Mutating a minibinder against a PTS EIIA domain

A histidine on a strand of the target offered a binder both a flat ring to lean against and nitrogens for hydrogen bonding. Around it lay a second histidine, a patch of nonpolar side chains and a polar rim. The target was a PTS EIIA type-2 domain-containing protein from the FCB group of bacteria.

Target sequence: MDKWDRILRPDNIVVGLRSNRKFDALRELTAVFDNDDAVTDPKAFLSNLILREKQSSTGIGKGVAVPHAHEDSIRSQILAIGISTQGIDFDSIDGEPVRVVAILGTPRKHQKQHMELLAALSRLLQHEQVRETLVAAADAAEVTDIFKRSSG

Starting design, a helical minibinder of 87 residues: MTEAEELRLDLEEIKKNAIPIMESPNTKKAIEYTKEEIKTYKKRFHEVKDSDDPYDQEVLSILRAILLILWWILYNLKEKLKKEEAQ

The predicted pose of the binder on its target:
């Protein structure tokens, strides 16, 4: 079982994010967690994601942002993927709009696992072909398939 | 050793030291250390960010991972400091 199968569920994928501003996009994407048992308090998680994002943008460039928090409302590691074709103003380090948002949540006690997955997401989403196929994906099944093929 | 290889070693060292740094008894000093590291890697990022050279793209790829982890470390240190000052 690859690492993405464990944490990325189709229900946690939004193809066609409508928001064009970063905090609206975080609200829109975190709504998937209302139906995820791993997130016991989605409003607290959203608040922590916003607090983290206010310190510095998680827009790492090339149209990718990785909003993240590790905290007590998360029972097991989770990932949500949001795809935007129009782009989101995310104040990214390279000044480009974001088209792929990968939200990572981790239980407070699992800092090493959080760090390892942050690094893995950054490395995966740096590949142009991965980003291009994600932006072109028609539905959640295609997004999960892209992550599976890229697990290596 | 290429710059990309050096940066991969840096990334592994940052990952290895992340938890010890966040658990440092001197939270303010750990913050200053982490800010200086961010400053160094961010400077290099901006020097090469517009390059189309495949070797610079590999350097950028590693710098993005380094910065993401350092930003995460800094956030945790700042939250730790807030809790210490509230007690």
């Amino acid at each position: 079982m690859d690492k993405w199968d464990r944490i990325l569920r189709p229900d946690n994928i939004v193809v066609g994010l409508r928001s064009n501003r970063k905090f609206d996009a975080l609200r829109e994407l975190t709504a998937v967690f209302d139906n995820d048992d791993a997130v016991t308090d989605p409003k607290a998680f959203l608040s922590n994601l916003i607090l983290r994002e206010k310190q510095s943008s998680t827009g790492i460039g090339k149209g990718v942002a990785v909003p993240h928090a590790h905290e007590d409302s998360i029972r097991s590691q989770i990932l949500a993927i949001g795809i935007s074709t129009q782009g989101i103003d995310f104040d990214s380090i390279d000044g480009e709009p974001v088209r792929v948002v990968a939200i990572l949540g981790t239980p407070r006690k699992h800092q090493k696992q959080h760090m390892e997955l942050l690094a893995a997401l950054s490395r995966l989403l740096q590949h142009e072909q991965v980003r291009e196929t994600l932006v072109a994906a028609a539905d959640a099944a295609e997004v999960t398939d892209i992550f599976k093929r890229s697990s290596g | 050793m290429t710059e990309a290889e050096e940066l991969r070693l840096d990334l592994e060292e940052i990952k290895k030291n992340a938890i010890p740094i966040m658990e440092s008894p001197n939270t303010k000093k750990a913050i200053e250390y982490t800010k200086e590291e961010i400053k160094t890697y961010k400077k290099r990022f901006h020097e090469v960010k517009d390059s189309d050279d495949p070797y610079d793209q590999e350097v950028l790829s590693i710098l993005r991972a380094i910065l993401l982890i350092l930003w995460w470390i800094l956030y945790n240190l700042k939250e730790k400091l807030k809790k210490e000052e509230a007690q």

All structures and binding outcomes here were predicted computationally, and none was measured in an experiment.

The starting binder met the target mainly through its third helix, with further contacts from the first and second. Each mutant was made from the best design so far and compared with it, and mutations were carried forward only if they improved on it.

Ala65→Lys with Leu74→Glu, both in the binder's third helix, was computed to be strongly unfavorable. The small alanine had only grazed target Ser122 and Gln126, whereas lysine brought a positive charge up against target Arg123. Glutamate largely gave up the leucine's contact with target Gln55. Charge repulsion and lost packing may both have contributed.

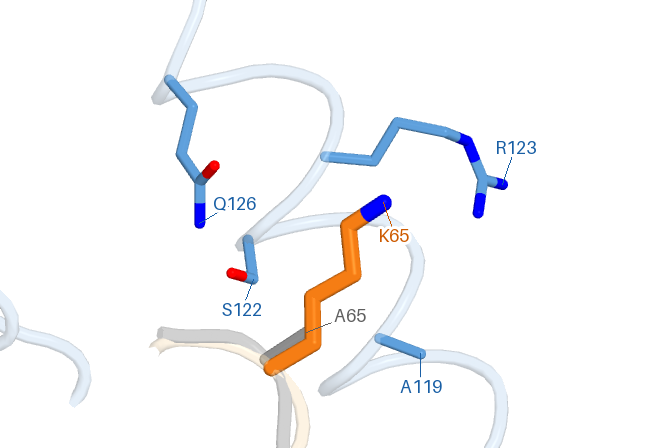
Ala65→Lys, with the old side chain in gray, the new one in orange and target Ala119, Ser122, Arg123 and Gln126 in blue. Dashes in these pictures mark polar contacts in a single prediction; the text follows the consensus of the predictions, so the two can differ.

The third-helix pair Tyr75→Phe and Glu79→Arg was computed to be neutral. Phenylalanine still lay against target Arg52 and Gln55 and also reached Leu51, although a backbone hydrogen bond to Gln55 disappeared. Glu79 had lacked a steady partner, and arginine merely brushed target Asn48 and Leu51.

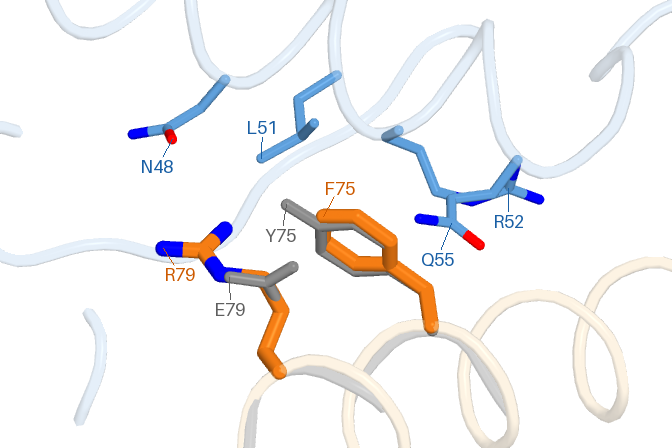
Tyr75→Phe and Glu79→Arg beside target Asn48, Leu51, Arg52 and Gln55.

Combining Arg64→Asn with Trp72→Ser in the same helix was computed to be highly unfavorable. Asparagine preserved the arginine's hydrogen bonds to target Gln126 and the Ile60 backbone. The tryptophan, however, had filled a pocket lined by target His68, His70, Gln111, His114, Met115 and Leu118, hydrogen bonding to His70 and His114. Serine reached only Met115, making the emptied pocket the likelier cause.

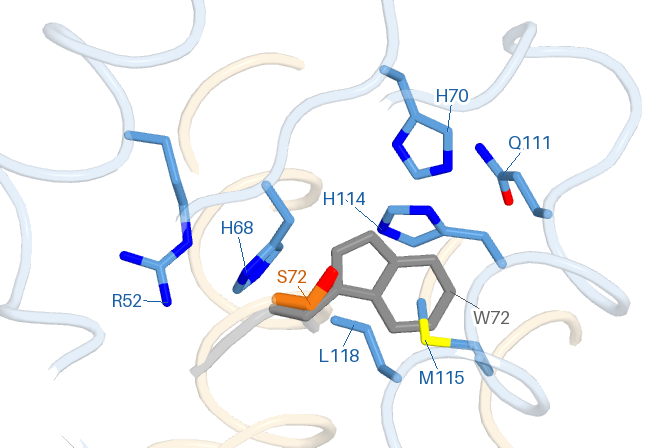
Trp72→Ser among target His68, His70, His114, Met115 and Leu118.

A mutant carrying Ile19→Arg in the first helix and Ser61→Thr in the third was computed to be unfavorable. Isoleucine had rested on target Gln111 and Lys112, but arginine only skimmed Gln111. Threonine touched target Arg123 and Gln126 without the backbone hydrogen bond that serine had made to Gln126. New contacts elsewhere apparently did not repay these losses.

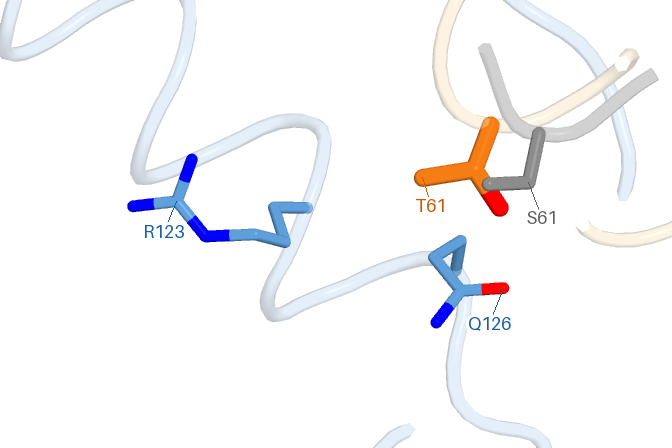
Ser61→Thr next to target Arg123 and Gln126.

For Ile19→Glu with Trp72→Phe, the computed effect was unfavorable. Glutamate made no lasting contact with the target. Phenylalanine touched the same pocket residues as tryptophan but, having no polar ring atom, could not hydrogen bond to target His70 or His114. Either loss could have been responsible.

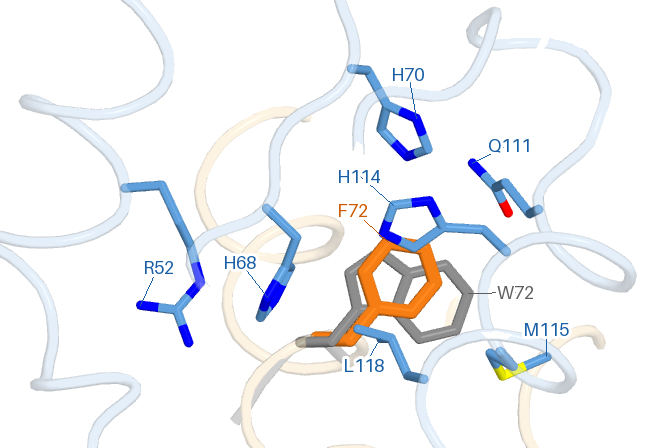
Trp72→Phe among target His68, His70, His114, Met115 and Leu118.

Met22→Leu in the first helix and Asn76→Thr in the third were together computed to be favorable. Leucine settled against target Gln111, which methionine had scarcely reached. Threonine replaced the asparagine's hydrogen bond to target His70 with a packing contact, and binder Tyr75 gained a hydrogen bond to the His70 backbone. A closer fit at the pocket's edge may explain the gain, though neither mutation was tested alone. This mutant became the best design so far.

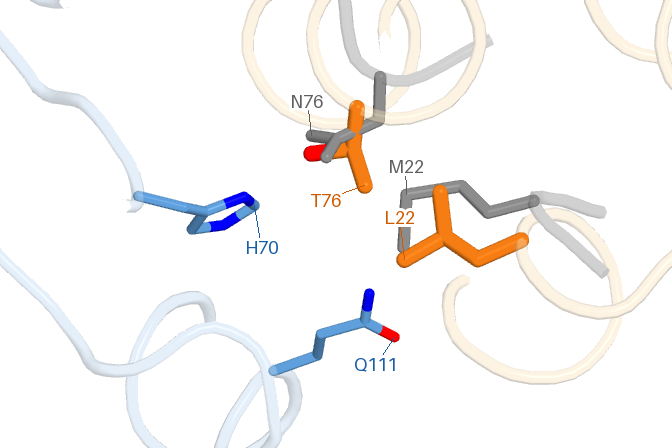
Asn76→Thr and Met22→Leu with target His70 and Gln111.

On that background, Gln57→Glu with Tyr75→Phe made essentially no computed difference. Glutamate, in the third helix, turned a hydrogen bond to target Lys62 into a salt bridge. Phenylalanine lost the tyrosine's bond to the target His70 backbone and leaned toward Leu51 and Gln55 instead. Gains and losses seem to have balanced, and neither mutation was kept.

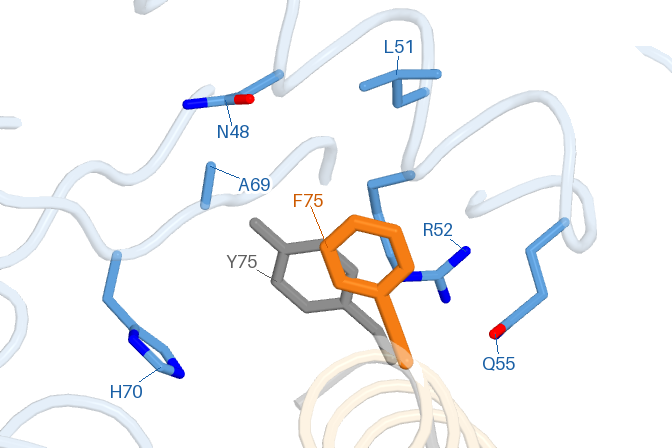
Tyr75→Phe near target Leu51, Arg52, Gln55, Ala69 and His70.

Leu22→Thr paired with Trp72→Tyr was computed to be unfavorable. Threonine exchanged the leucine's packing against target Gln111 for a hydrogen bond. Tyrosine met the same pocket walls as tryptophan, yet its hydroxyl did not reproduce the bonds to target His70 and His114. As with phenylalanine, this suggested that an aromatic ring alone did not satisfy the pocket.

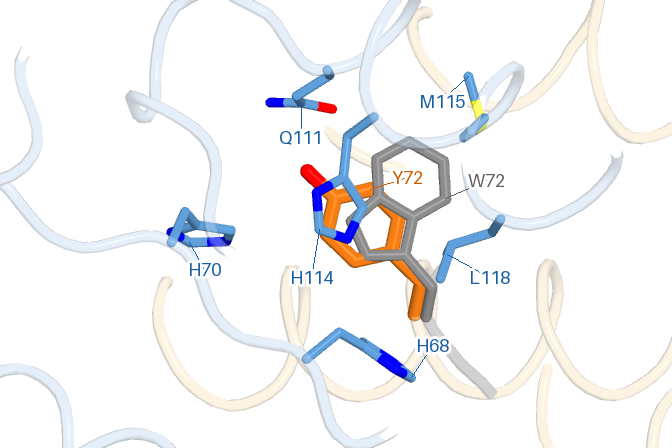
Trp72→Tyr among target His68, His70, Gln111, His114, Met115 and Leu118.

The third-helix mutations Arg64→Leu and Leu67→Trp were computed to be strongly unfavorable. Leu64 still touched target Ile60 but could not donate a hydrogen bond to its backbone, and contact with Lys62 vanished. Trp67 pressed on target Ile93, which leucine had only grazed, while binder Trp71 lost its own contact there, perhaps crowded out by the new ring.

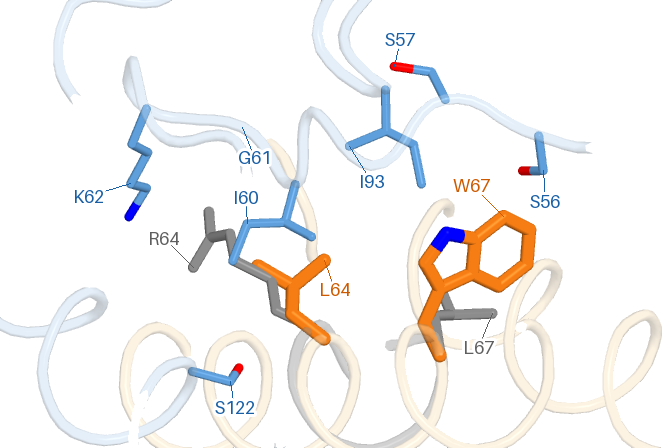
Arg64→Leu and Leu67→Trp near target Ser56, Ile60, Lys62 and Ile93.

When Ser61→Ala was joined with Trp71→Gln, also in the third helix, the result was computed to be favorable. Alanine stayed against target Gln126 without the serine's hydrogen bond. Trp71 had lain across target Thr58, Ile60 and Ile93, whereas glutamine hydrogen bonded to target Gln55 and Ser56. An amide plausibly suited this polar rim, and alanine may have steadied the helix. Both mutations were carried forward in the new best design so far.

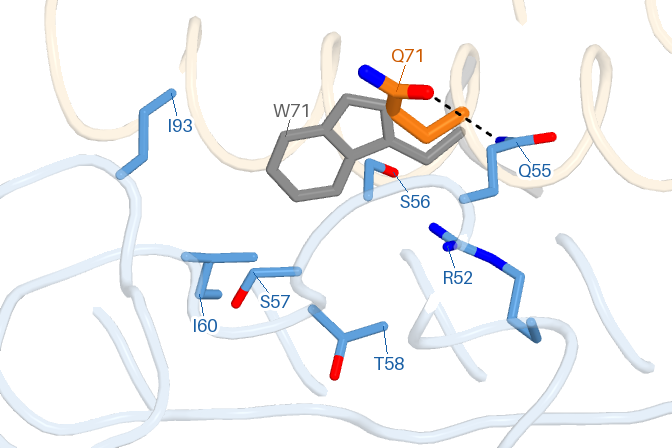
Trp71→Gln beside target Gln55, Ser56, Thr58, Ile60 and Ile93.

Ala61→Phe with Arg64→Leu was computed to be very unfavorable. Phenylalanine extended the alanine's contact with target Gln126 to Lys62 and Arg131. Leucine touched target Ile60 and Ile93 but again forfeited the bond to the Ile60 backbone. Extra nonpolar contact seemed a poor substitute for the arginine, although the bulky ring may have carried its own cost.

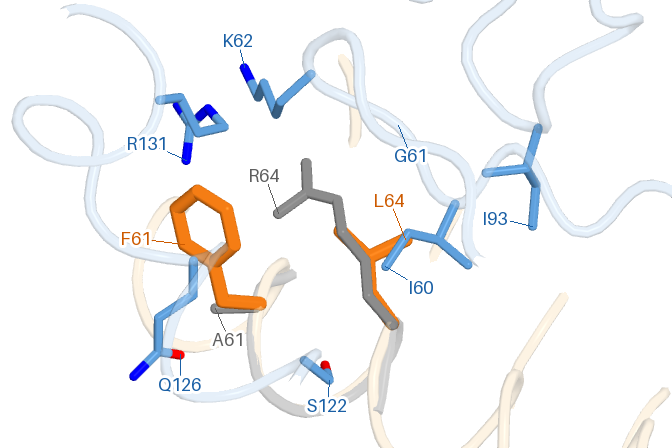
Arg64→Leu and Ala61→Phe near target Ile60, Lys62, Ile93, Gln126 and Arg131.

Ile19→Val and Tyr75→Phe left the computed outcome about the same, and were not retained. The shorter valine held on to target Lys112 but not Gln111. Phenylalanine reproduced the tyrosine's contacts with target Leu51, Arg52 and Gln55, so the hydroxyl appeared dispensable.

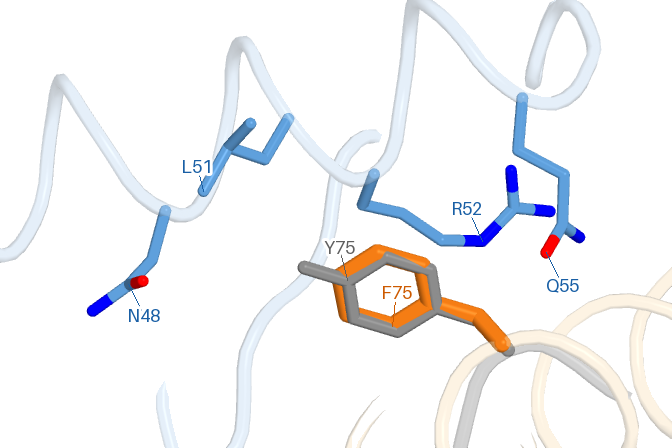
Tyr75→Phe beside target Asn48, Leu51, Arg52 and Gln55.

Together, Trp72→Met and Tyr75→Asn were computed to be highly unfavorable. Methionine reached target His68, His114, Met115 and Leu118 but lost His70 and Gln111. Asparagine remained by target Arg52 and Gln55 while losing Leu51 and the backbone bond to Gln55. The smaller side chains probably could not cover the surfaces that the flat rings had spanned.

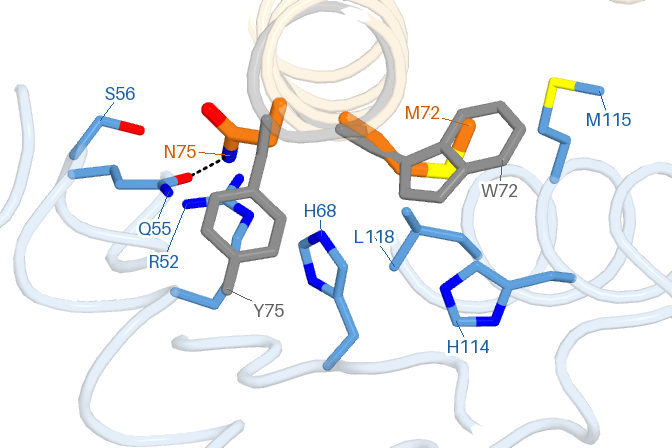
Trp72→Met and Tyr75→Asn with target Arg52, Gln55, His68, His114, Met115 and Leu118.

The reversion Leu22→Met, made alongside Gln71→Phe, was computed to be unfavorable. In this background, leucine and methionine alike made only glancing contact with target Gln111. Phenylalanine rested on target Ser56 without the glutamine's hydrogen bonds to Gln55 and Ser56, consistent with a preference for a polar side chain there.

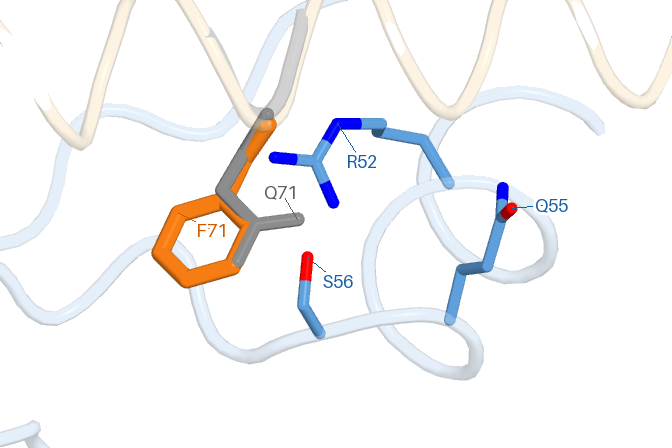
Gln71→Phe next to target Arg52, Gln55 and Ser56.

For the third-helix pair Ile69→Met and Trp72→Leu, the computed effect was strongly unfavorable. Isoleucine had sat against target Met115, Leu118 and Ala119, adjoining the tryptophan's pocket. The mutant could not be placed reliably on the target, so there were no new contacts to explain the result.

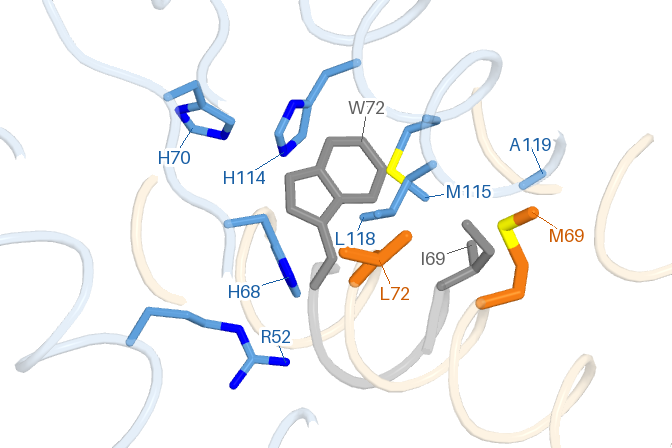
Trp72→Leu and Ile69→Met with target His68, His70, His114, Met115, Leu118 and Ala119.

Ala18→Pro combined with Gln71→Arg was computed to be very unfavorable. Proline, like alanine, hardly met target Met115, but it lacks a backbone amide hydrogen and may have distorted the first helix, where binder Ile19 lost touch with target Lys112. Arginine kept the backbone bond to target Gln55 but not the glutamine's side-chain bonds to Gln55 and Ser56.

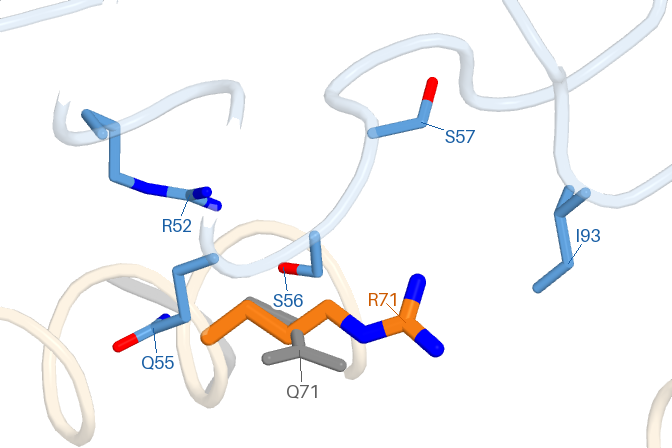
Gln71→Arg near target Arg52, Gln55, Ser56, Ser57 and Ile93.

A mutant with Arg64→Tyr and Thr76→Gln was computed to be strongly unfavorable. Tyrosine lay along the target loop from Ile60 to Lys62 without bonding to its backbone. Thr76 had hydrogen bonded to target His70 in the best design so far, whereas glutamine simply leaned on it. Both positions thus stayed in contact but lost a polar anchor, a plausible source of the penalty.

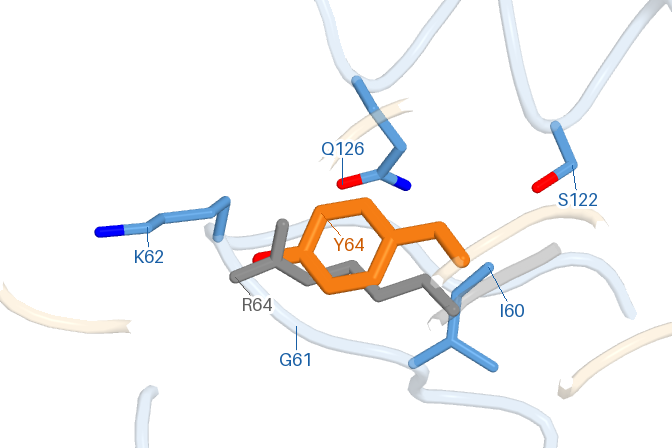
Arg64→Tyr beside target Ile60, Gly61, Lys62, Ser122 and Gln126.

Lys42→Asp in the second helix and Leu68→Tyr in the third were computed to be highly unfavorable. Lysine had only skirted target Ile93, while leucine had nestled among target Ile60, Val66 and Leu118. A larger ring with a polar tip may not have fitted that patch, but no trustworthy bound arrangement emerged to confirm this.

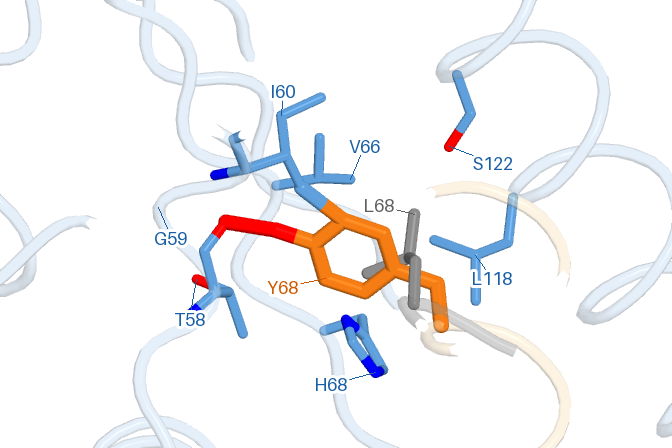
Leu68→Tyr among target Ile60, Val66, His68 and Leu118.

His46→Phe with Gln71→Thr was computed to be neutral and was not carried forward. Phenylalanine, in the second helix, firmed up the histidine's faint contact with target Ile93. Threonine hydrogen bonded to target Arg52 in place of Gln55 and Ser56. Either the rim accepted another neutral polar residue, or the new packing offset a loss.

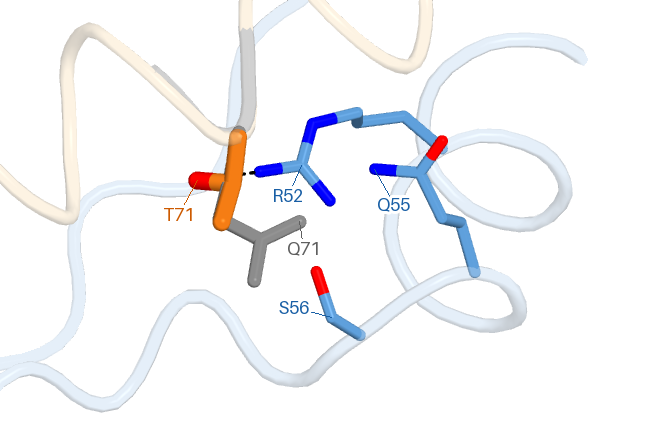
Gln71→Thr next to target Arg52, Gln55 and Ser56.

The best design overall carried Met22→Leu, Ser61→Ala, Trp71→Gln and Asn76→Thr. It was computed to be favorable relative to the start, and its interface was predicted with confidence.

Final sequence: MTEAEELRLDLEEIKKNAIPILESPNTKKAIEYTKEEIKTYKKRFHEVKDSDDPYDQEVLAILRAILLILQWILYTLKEKLKKEEAQ

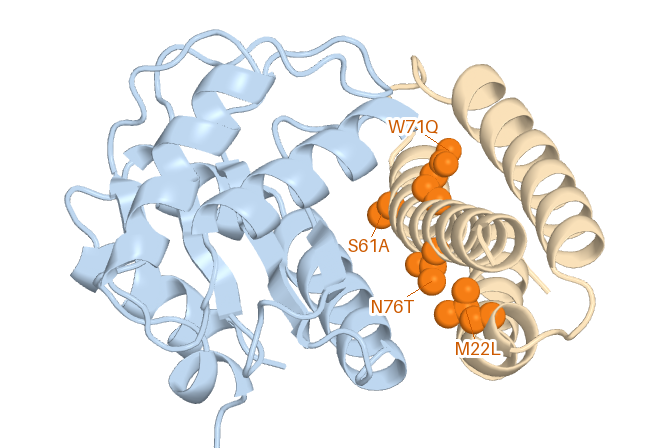
The final complex, with the target in pale blue, the binder in pale orange and the side chains that differ from the start as orange spheres.

Because mutations came in pairs, preferences at single positions remained inferences. The predictions favored an interface carried by the binder's third helix, with Trp72 filling the pocket and hydrogen bonding to target His70. Beside it they favored aliphatic side chains, Leu68 against target Ile60, Val66 and Leu118, and Ile69 against Met115, Leu118 and Ala119. They also favored binder Arg64, bonded to the target Ile60 backbone despite the like charge of nearby Lys62.

At the binder's edges, the predictions favored a neutral polar residue at position 71, tyrosine or phenylalanine at 75, a small alanine at 61, and threonine at 76 together with leucine at 22. The first helix added a branched nonpolar residue at 19 and a salt bridge from Lys15, which was never varied, to target Glu116. The predictions weighed against replacing Trp72 or Arg64, placing tyrosine at 68, charging position 19, putting a positive residue at 65 beside target Arg123, and introducing proline into the first helix.